Reading a nanobody interface on a Rhizobium ATPase

A lysine stands on a helix of our target, an ATPase from Rhizobium, offering a binder a charged tip, a greasy stem and a backbone to hydrogen-bond with. Nearby lie aromatic and aliphatic side chains from the target's strands and loops. The binder is a nanobody, and residues are numbered sequentially along each chain, not by an antibody scheme. Nothing here is measured: the structures are predicted, and every binding outcome is inferred from them.

The target sequence is MSKTDLEVSLPSDREISMARSFDAPREMIFKAYTTPELLKRWLVPFDSELGVCEIDLRVDGKLRLVWRMEGQPDLGLTSIFKEIVPPERLVATEIFDGGAESLSTLTFEERGGRTVMTNTIFYDSRETRDFVLKTGMSAGVSDAYDKLETLLATMPAA

The starting nanobody is EVQLVESGGGLVQAGGSLRLSCAASGRTIDDYPVGWFRQAPGKERTFVARIFALDDSTYYADSVKGRFTISRDNAKNTVYLQMNSLKPEDTAIYYCAASDGFGGKLFYGYWGQGTQVTVSS

Predicted structure:
Amino acid sequence: MSKTDLEVSLPSDREISMARSFDAPREMIFKAYTTPELLKRWLVPFDSELGVCEIDLRVDGKLRLVWRMEGQPDLGLTSIFKEIVPPERLVATEIFDGGAESLSTLTFEERGGRTVMTNTIFYDSRETRDFVLKTGMSAGVSDAYDKLETLLATMPAA
Amino acid sequence: EVQLVESGGGLVQAGGSLRLSCAASGRTIDDYPVGWFRQAPGKERTFVARIFALDDSTYYADSVKGRFTISRDNAKNTVYLQMNSLKPEDTAIYYCAASDGFGGKLFYGYWGQGTQVTVSS
């Protein structure tokens, strides 16, 4: 089975864009992102688990995630949806607890029976964007997307 | 997946030195921030030192500044902790961990099994 690598690009000095191709229709991937029971199975880097996974999928609705991992403090994220266009687009703010706000634009584009999922994140400053790069975010996103690929392979075709 | 194995612990007299190693396999460690943590008997795990990805900038807990040095050798896929001027209060199990910056926050998801350091007075 061939693997598709995560493509990372810097469209501006305040952005990081991450793209990956998946062997699934975009409706299936959109469902995996927006259904708490599915999100818990793939958006869990390493040996973490989501102890809180709440999604109010509407404009101005709140997404609240809390990751737990034994031996360290919980990591929390709060997002507010700004735009929801199923099955092609989600725009939301993202605030990790104690951190600055960023804006995530997530798109799903079908190409030749596969879907390219692109997440472009806009940061409050170049300094924040550069710091995120050195935290190894792209490696963590790649790990999560490997789990998403495995999950998608187990789901019935939509 | 990254697997981490610590080595280099042991028994040492106060004032002595040890060098801990954190060897990585499965992936190249230079894409990850790597931290050292320690857990003394009956205490919670605490931060010791970190080296960031890309620029190899470092950060130390106040209790070890000037005595401990973290470094990375990418050719050997290994991170080191040089511990000098050891004190009995440095006695602990030392763990290395790799963070990915999921969401741009440090979140240590790959952990070694730990290596014991015992400093006798």
């Amino acid at each position: 089975m061939s693997k598709t690598d995560l493509e990372v690009s810097l469209p501006s000095d305040r952005e990081i864009s991450m793209a990956r191709s998946f062997d699934a229709p975009r409706e299936m991937i959109f469902k995996a992102y927006t259904t708490p029971e599915l999100l818990k199975r793939w958006l869990v880097p390493f040996d973490s688990e989501l102890g809180v996974c709440e999604i109010d999928l509407r404009v101005d609705g709140k997404l609240r995630l809390v990751w737990r991992m034994e031996g360290q403090p919980d990591l929390g994220l709060t997002s507010i949806f700004k735009e929801i266009v199923p099955p092609e687009r989600l725009v939301a703010t993202e605030i990790f607890d104690g951190g600055a706000e960023s804006l995530s634009t997530l798109t799903f584009e079908e190409r030749g029976g596969r879907t390219v999922m692109t997440n472009t994140i806009f940061y409050d400053s170049r300094e924040t964007r550069d710091f995120v790069l050195k935290t190894g975010m792209s490696a963590g996103v790649s790990d999560a997307y490997d789990k998403l690929e495995t999950l998608l392979a187990t789901m019935p075709a939509a | 997946e990254v697997q981490l194995v610590e080595s280099g612990g042991g028994l040492v007299q106060a004032g002595g030195s040890l060098r801990l190693s954190c060897a990585a396999s499965g992936r190249t460690i230079d894409d990850y921030p790597v931290g050292w943590f320690r857990q003394a008997p009956g205490k919670e795990r605490t931060f010791v030192a970190r080296i960031f990805a890309l620029d190899d900038s470092t950060y130390y807990a106040d209790s070890v500044k000037g005595r401990f040095t973290i470094s990375r050798d990418n050719a050997k896929n290994t991170v080191y902790l040089q511990m000098n001027s050891l004190k009995p209060e440095d006695t602990a199990i030392y763990y290395c961990a790799a963070s990915d910056g999921f969401g741009g926050k440090l979140f240590y998801g790959y952990w070694g099994q730990g290596t014991q350091v015992t400093v006798s007075s």

That lysine is Lys134, and the binder's CDR2 loop surrounds it. In CDR1, Arg27 forms salt bridges with the target's Asp143 and Asp146, while CDR3 spreads from the target's Thr135 across to Phe46, Trp67 and Leu75. Each candidate is built on the best design so far, called the reference, and compared with it. Changes always name binder residues.

With the starting design as the reference, Phe52→Asn/Leu54→Phe lowers predicted affinity. In CDR2, Phe52 rests against the target's Phe131 and Lys134, and Leu54 against Leu133 and Lys134. Asn52 keeps only Lys134, Phe54 keeps only Leu133, and the binder's Ser57 loses its hydrogen bond to the lysine. Pro33 of CDR1 gains the target's Gly136, but the looser hold around Lys134 probably matters more.

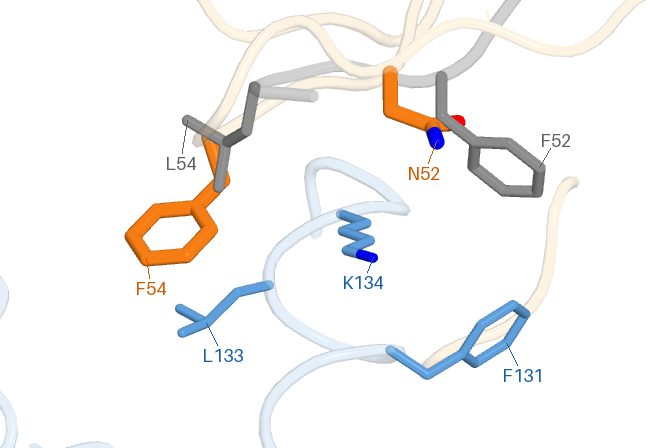
Phe52→Asn/Leu54→Phe beside the target's Phe131, Leu133 and Lys134, with old side chains gray, new ones orange and target residues blue. Dashes in these pictures mark polar contacts in a single prediction; the text goes by what most predictions agree on, which may be fewer bonds.

Once Leu106→Tyr/Gly109→Val is in the sequence, affinity is expected to be much lower. In the reference's CDR3, Leu106 lies against the target's Thr135, and Gly109 grazes Phe46 and Met69. The candidate has no reliable modelled pose, so we cannot read its new contacts. Both changes add bulk, and either might crowd the loop.

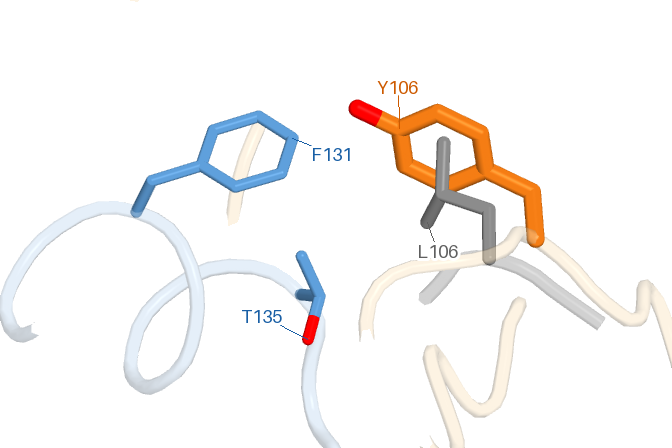
Leu106→Tyr near the target's Phe131 and Thr135.

Applied to this binder, Pro33→Arg/Gly104→Asn is predicted to be very detrimental. Pro33 in CDR1 sits on the target's Thr135, and Gly104 in CDR3 skims Phe131, Val132, Thr135 and Met137. Again the model finds no dependable placement. Proline restricts a backbone and glycine frees it, so replacing either could reshape a loop.

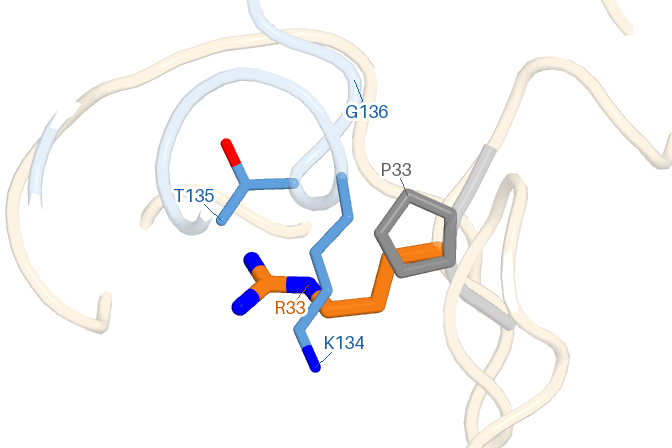
Pro33→Arg, laid onto the reference pose, with the target's Lys134, Thr135 and Gly136.

The next candidate carries Gly104→Val alone, and it is predicted to bind far more weakly than the reference. Its pose is uncertain, but a single change lets us assign the loss to this position. Glycine's light contact with the target around Phe131 and Thr135 evidently understates its role: there may be no room for a side chain, or the loop may need a turn that glycine makes most easily.

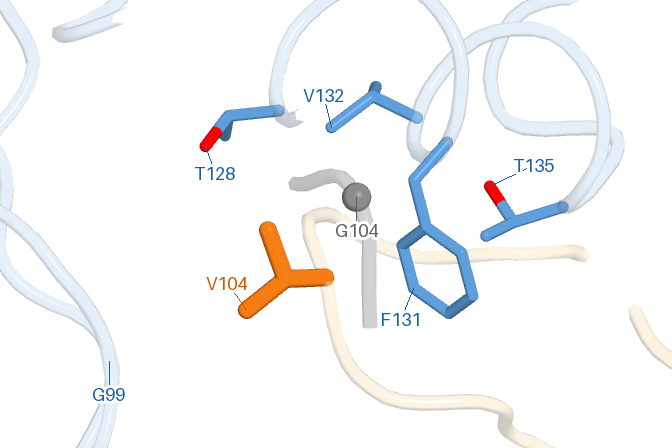
Gly104→Val among the target's Phe131, Val132 and Thr135.

When introduced into CDR3, Leu106→Ile/Tyr108→Asp severely impairs predicted binding. The reference has Leu106 on the target's Thr135 and a backbone hydrogen bond from Tyr108 to Gln72, and the candidate yields no trustworthy pose. Isoleucine branches closer to the backbone than leucine, while aspartate brings a negative charge toward an acidic stretch of the target. Either could be responsible.

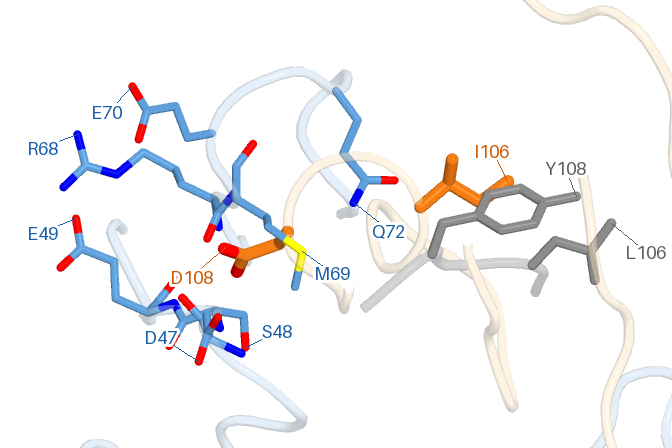
Leu106→Ile/Tyr108→Asp, laid onto the reference pose, near the target's Asp47, Glu49, Glu70 and Gln72.

Against the reference, Asp100→Tyr/Leu106→Gly sharply lowers predicted affinity. Asp100 of CDR3 lies against the target's Phe46 and Gly140, where a tyrosine ring may be too large, and Gly106 has no side chain to offer Thr135. With no credible pose, these remain guesses. Leu106 has so far changed only alongside another residue, so its own importance is unsettled.

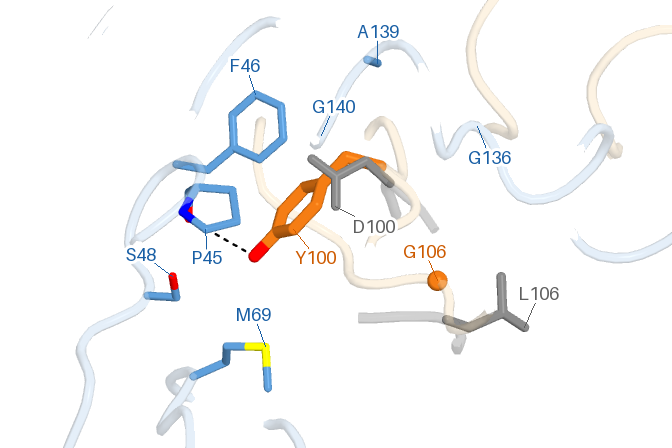
Asp100→Tyr/Leu106→Gly with the target's Pro45, Phe46, Ala139 and Gly140.

With Gly101→Ile in place, computed affinity is much lower. This CDR3 glycine makes a backbone-to-backbone hydrogen bond with the target's Thr135, and the isoleucine version cannot be placed with confidence. Such a bond requires the two chains to approach closely, and a side chain plausibly interferes with that fit.

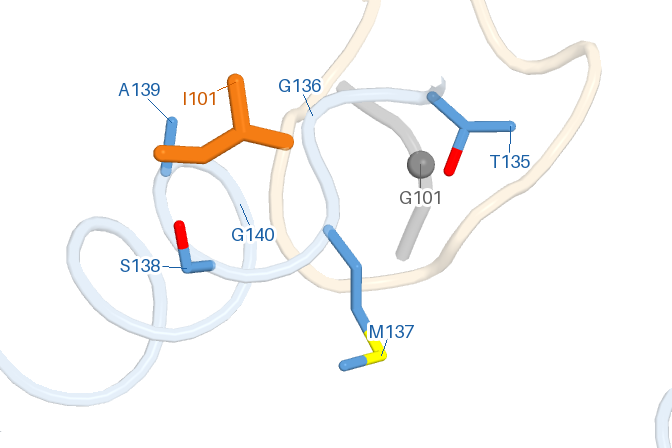
Gly101→Ile, laid onto the reference pose, beside the target's Thr135, Gly136 and Met137.

Phe107→Val/Gly109→Leu is predicted to be detrimental to binding. Phe107 in CDR3 spans the target's Ser48, Trp67, Met69, Gln72 and Leu75, whereas Val107 reaches only Met69. Leu109 also settles on Met69, which the glycine merely brushed. Valine may be too short for this patch, though the accompanying change prevents a firm conclusion.

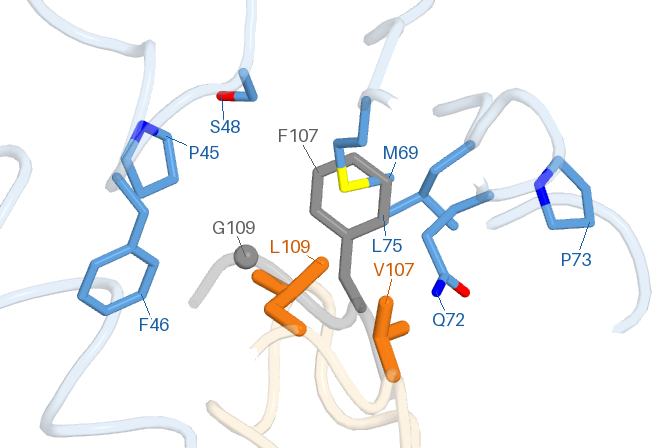
Phe107→Val/Gly109→Leu near the target's Phe46, Met69, Gln72 and Leu75.

A candidate with Phe107→Leu alone is predicted to bind more strongly than the reference. Leu107 keeps the target's Met69 and picks up Phe46, giving up the ring's other partners. Elsewhere in CDR3, Asp100 gains a backbone hydrogen bond with the target's Gly140 and Phe102 reaches Leu75, while Lys105 loses its bond to the Asp97 backbone and Leu106 leaves Thr135. Leucine perhaps lets the loop seat better while staying hydrophobic. This candidate becomes the reference.

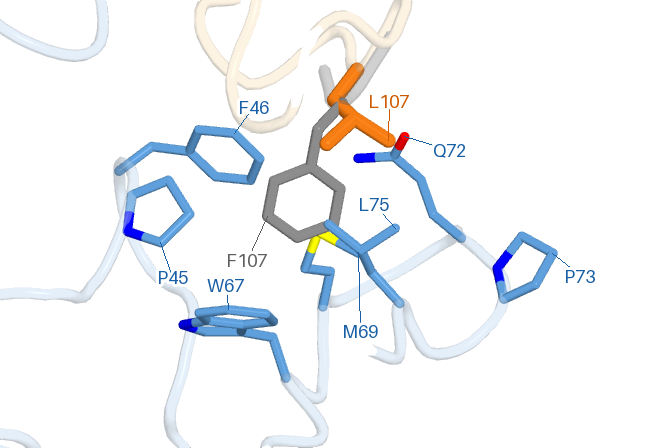
Phe107→Leu with the target's Phe46, Trp67, Met69 and Leu75.

Introducing Asp100→Ile/Phe102→Trp improves predicted binding. Ile100 lacks the backbone bond to the target's Gly140, but adds Pro45 and Ala139 to the Phe46 and Gly140 contacts. Trp102 retains the phenylalanine's partners, Leu43, Pro45, Trp67 and Leu75, and extends to Gly140 and Val141. The binder's Leu106 also returns to Thr135, and Leu107 reaches Pro45. Removing a charge and enlarging a ring both suit this nonpolar surface, though we cannot divide the credit. Both changes enter the reference.

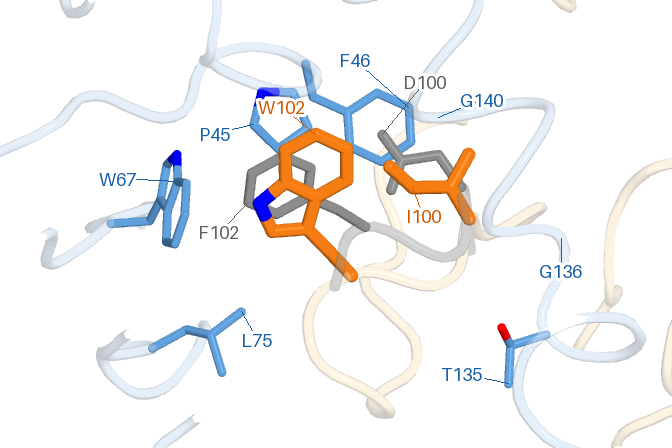
Asp100→Ile/Phe102→Trp against the target's Pro45, Phe46, Trp67 and Gly140.

From this new baseline, Gly103→Leu/Gly104→Val greatly lowers predicted affinity. These CDR3 glycines only brush the target, at Leu75, Phe96 and Phe131. Leu103 now presses on Trp67, Leu77 and Phe96, and Val104 on Phe96, while the binder's Tyr110 loses a hydrogen bond it makes to Asp143 in the reference. Added contact does not guarantee a better design. Gly104→Val was already costly alone, so Leu103 cannot be judged separately.

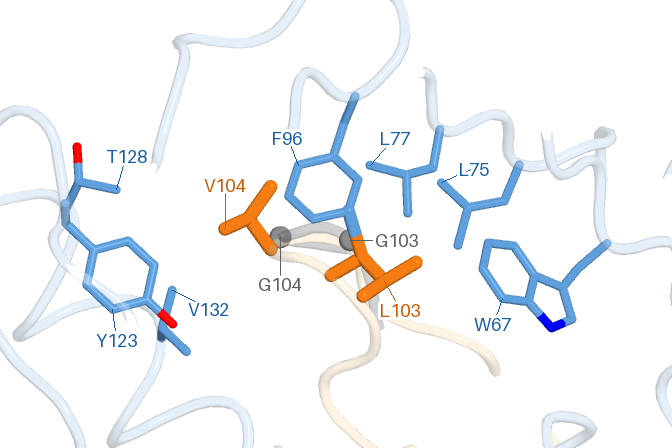
Gly103→Leu/Gly104→Val beside the target's Trp67, Leu77 and Phe96.

Once Asp31→Gln/Tyr32→Phe is in CDR1, affinity is expected to be about the same. Gln31 grazes the target's Gly136 and Ala139 just as aspartate does, and Phe32 keeps the tyrosine's contact with Ala139, although the binder's Ile100 slips off Pro45. Neither the charge nor the hydroxyl seems to contribute much here. The reference stays as it is.

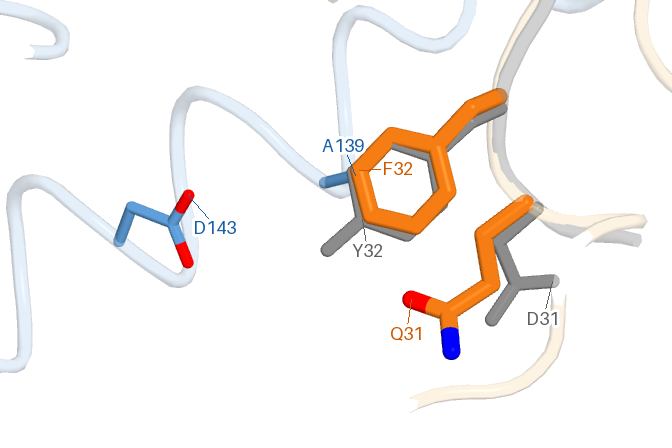
Asp31→Gln/Tyr32→Phe near the target's Ala139 and Asp143.

Applied to the reference, Gly101→Leu is predicted to be highly detrimental. Leucine nestles against the target's Thr135 and Met137, but the backbone hydrogen bond to Thr135 disappears, as does the contact between the binder's Ile100 and the target's Pro45. Together with the isoleucine result, this suggests that close backbone approach is worth more here than hydrophobic bulk.

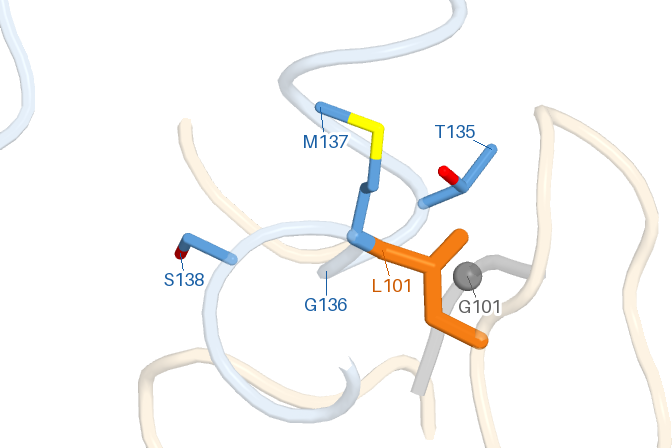
Gly101→Leu beside the target's Thr135, Gly136 and Met137.

With Ala53→Leu/Leu107→Phe, the modelled binder binds far more weakly than the reference. Ala53 in CDR2 touches the target's Lys134 and bonds to its backbone, whereas Leu53 holds no consistent contact. Phe107 trades Pro45 and Phe46 for Met69 and Leu75, keeping Gln72, and the binder's Tyr110 loses its bond to Asp143. This undoes an earlier gain while disturbing the hold on the lysine, so both changes probably contribute.

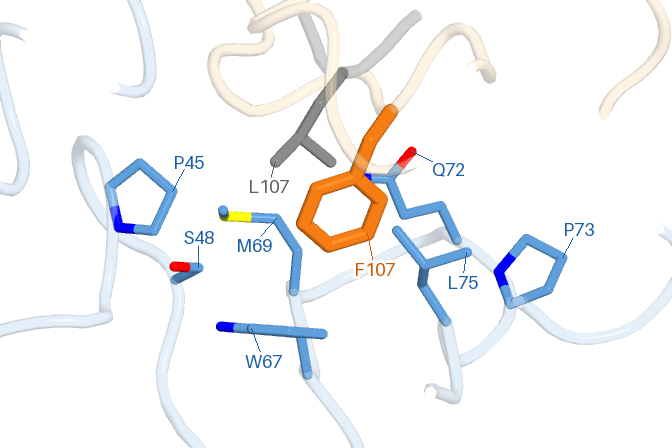
Leu107→Phe with the target's Pro45, Met69, Gln72 and Leu75.

When introduced together, Trp102→Asn/Leu107→Gln strongly impairs predicted binding. Asn102 stays by the target's Pro45, Trp67 and Leu75 but loses Leu43, Gly140 and Val141. Gln107 moves off Pro45 and Phe46, lying against Gln72 and Leu75. The binder's Ile100 also loses Ala139 and Gly140, and Gly101 loses its bond to Thr135. Polar amides are likely poor substitutes on this greasy surface.

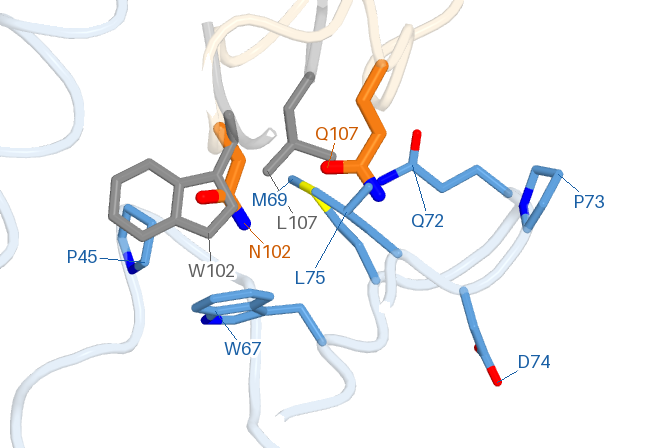
Trp102→Asn/Leu107→Gln near the target's Pro45, Trp67, Gln72 and Leu75.

Relative to the reference, Leu54→Ile keeps predicted affinity at about baseline. This CDR2 position gives up the target's Leu133 but still leans on Lys134, suggesting that the Leu133 contact is dispensable when a similar aliphatic side chain covers the lysine. The change is not carried forward.

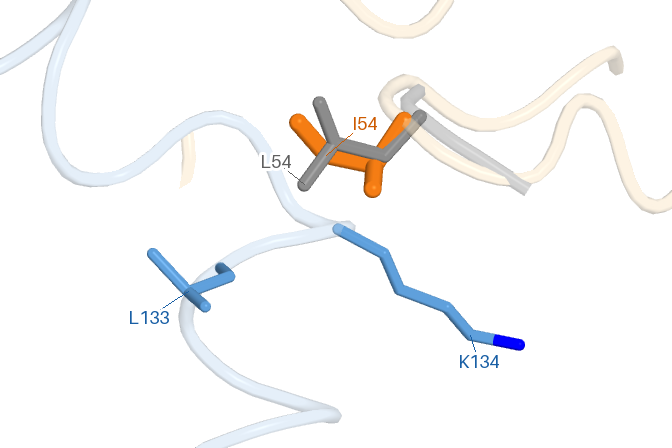
Leu54→Ile beside the target's Leu133 and Lys134.

Once Asp31→Gln/Tyr110→Trp is in the sequence, predicted affinity is higher. Gln31 in CDR1 remains at the fringe, near the target's Gly136 and Ala139. Trp110 in CDR3 keeps Phe46 but lacks the tyrosine's hydrogen bond to Asp143, while the binder's Ile100 loses Ala139 and Trp102 loses Leu75. These contacts do not explain the gain. Since Gln31 appeared earlier in a neutral pair, the larger ring on Phe46 is the likelier cause, but it is never tested alone. Both changes are kept.

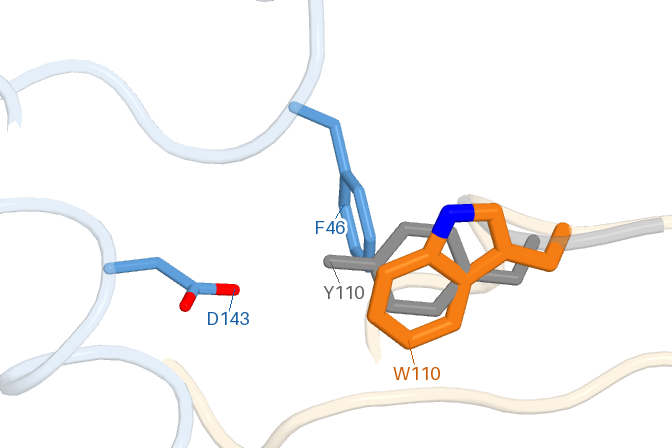
Tyr110→Trp with the target's Phe46 and Asp143.

That candidate is the best design overall, carrying Asp31→Gln/Asp100→Ile/Phe102→Trp/Phe107→Leu/Tyr110→Trp. It is predicted to bind far better than the starting nanobody, and its interface is modelled with confidence.

Its sequence is EVQLVESGGGLVQAGGSLRLSCAASGRTIDQYPVGWFRQAPGKERTFVARIFALDDSTYYADSVKGRFTISRDNAKNTVYLQMNSLKPEDTAIYYCAASIGWGGKLLYGWWGQGTQVTVSS

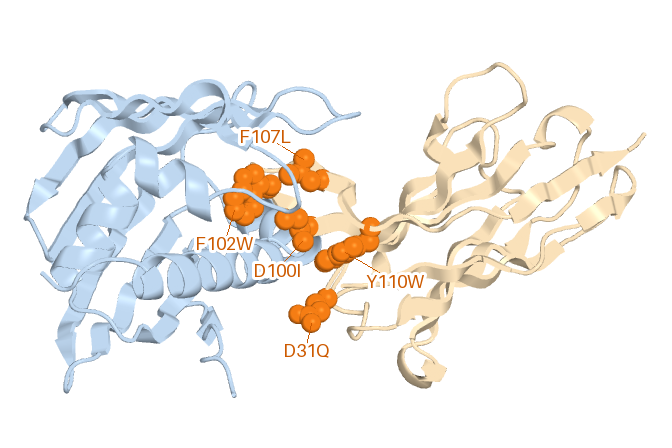
The final complex, with the target pale blue, the binder pale orange and side chains that differ from the start as orange spheres.

For this target, the predictions favor a hydrophobic CDR3 with carefully sized side chains. The binder's Trp102 covers the target's Leu43, Pro45, Trp67, Gly140 and Val141, while Ile100, Leu107 and Trp110 gather around Phe46. Only leucine's advantage over phenylalanine at position 107 is isolated, and the other gains come in pairs. Polar amides at 102 and 107 together are disfavored.

Along the helical face, the predictions favor close backbone contact. That means glycine at binder position 101, bonded to the target's Thr135, and glycine at 104, with Pro33 and Leu106 prudently retained beside that threonine. Around the target's Lys134, the favored arrangement is an aromatic Phe52, a small Ala53, leucine or isoleucine at 54, a salt bridge from Asp55 and a hydrogen bond from Ser57. The binder's Arg27 keeps its salt bridge to Asp143, though it is never varied, and positions 31 and 32 tolerate conservative changes. Above all, the predictions argue against putting bulky side chains at Gly101 or Gly104, even where they would make new contacts.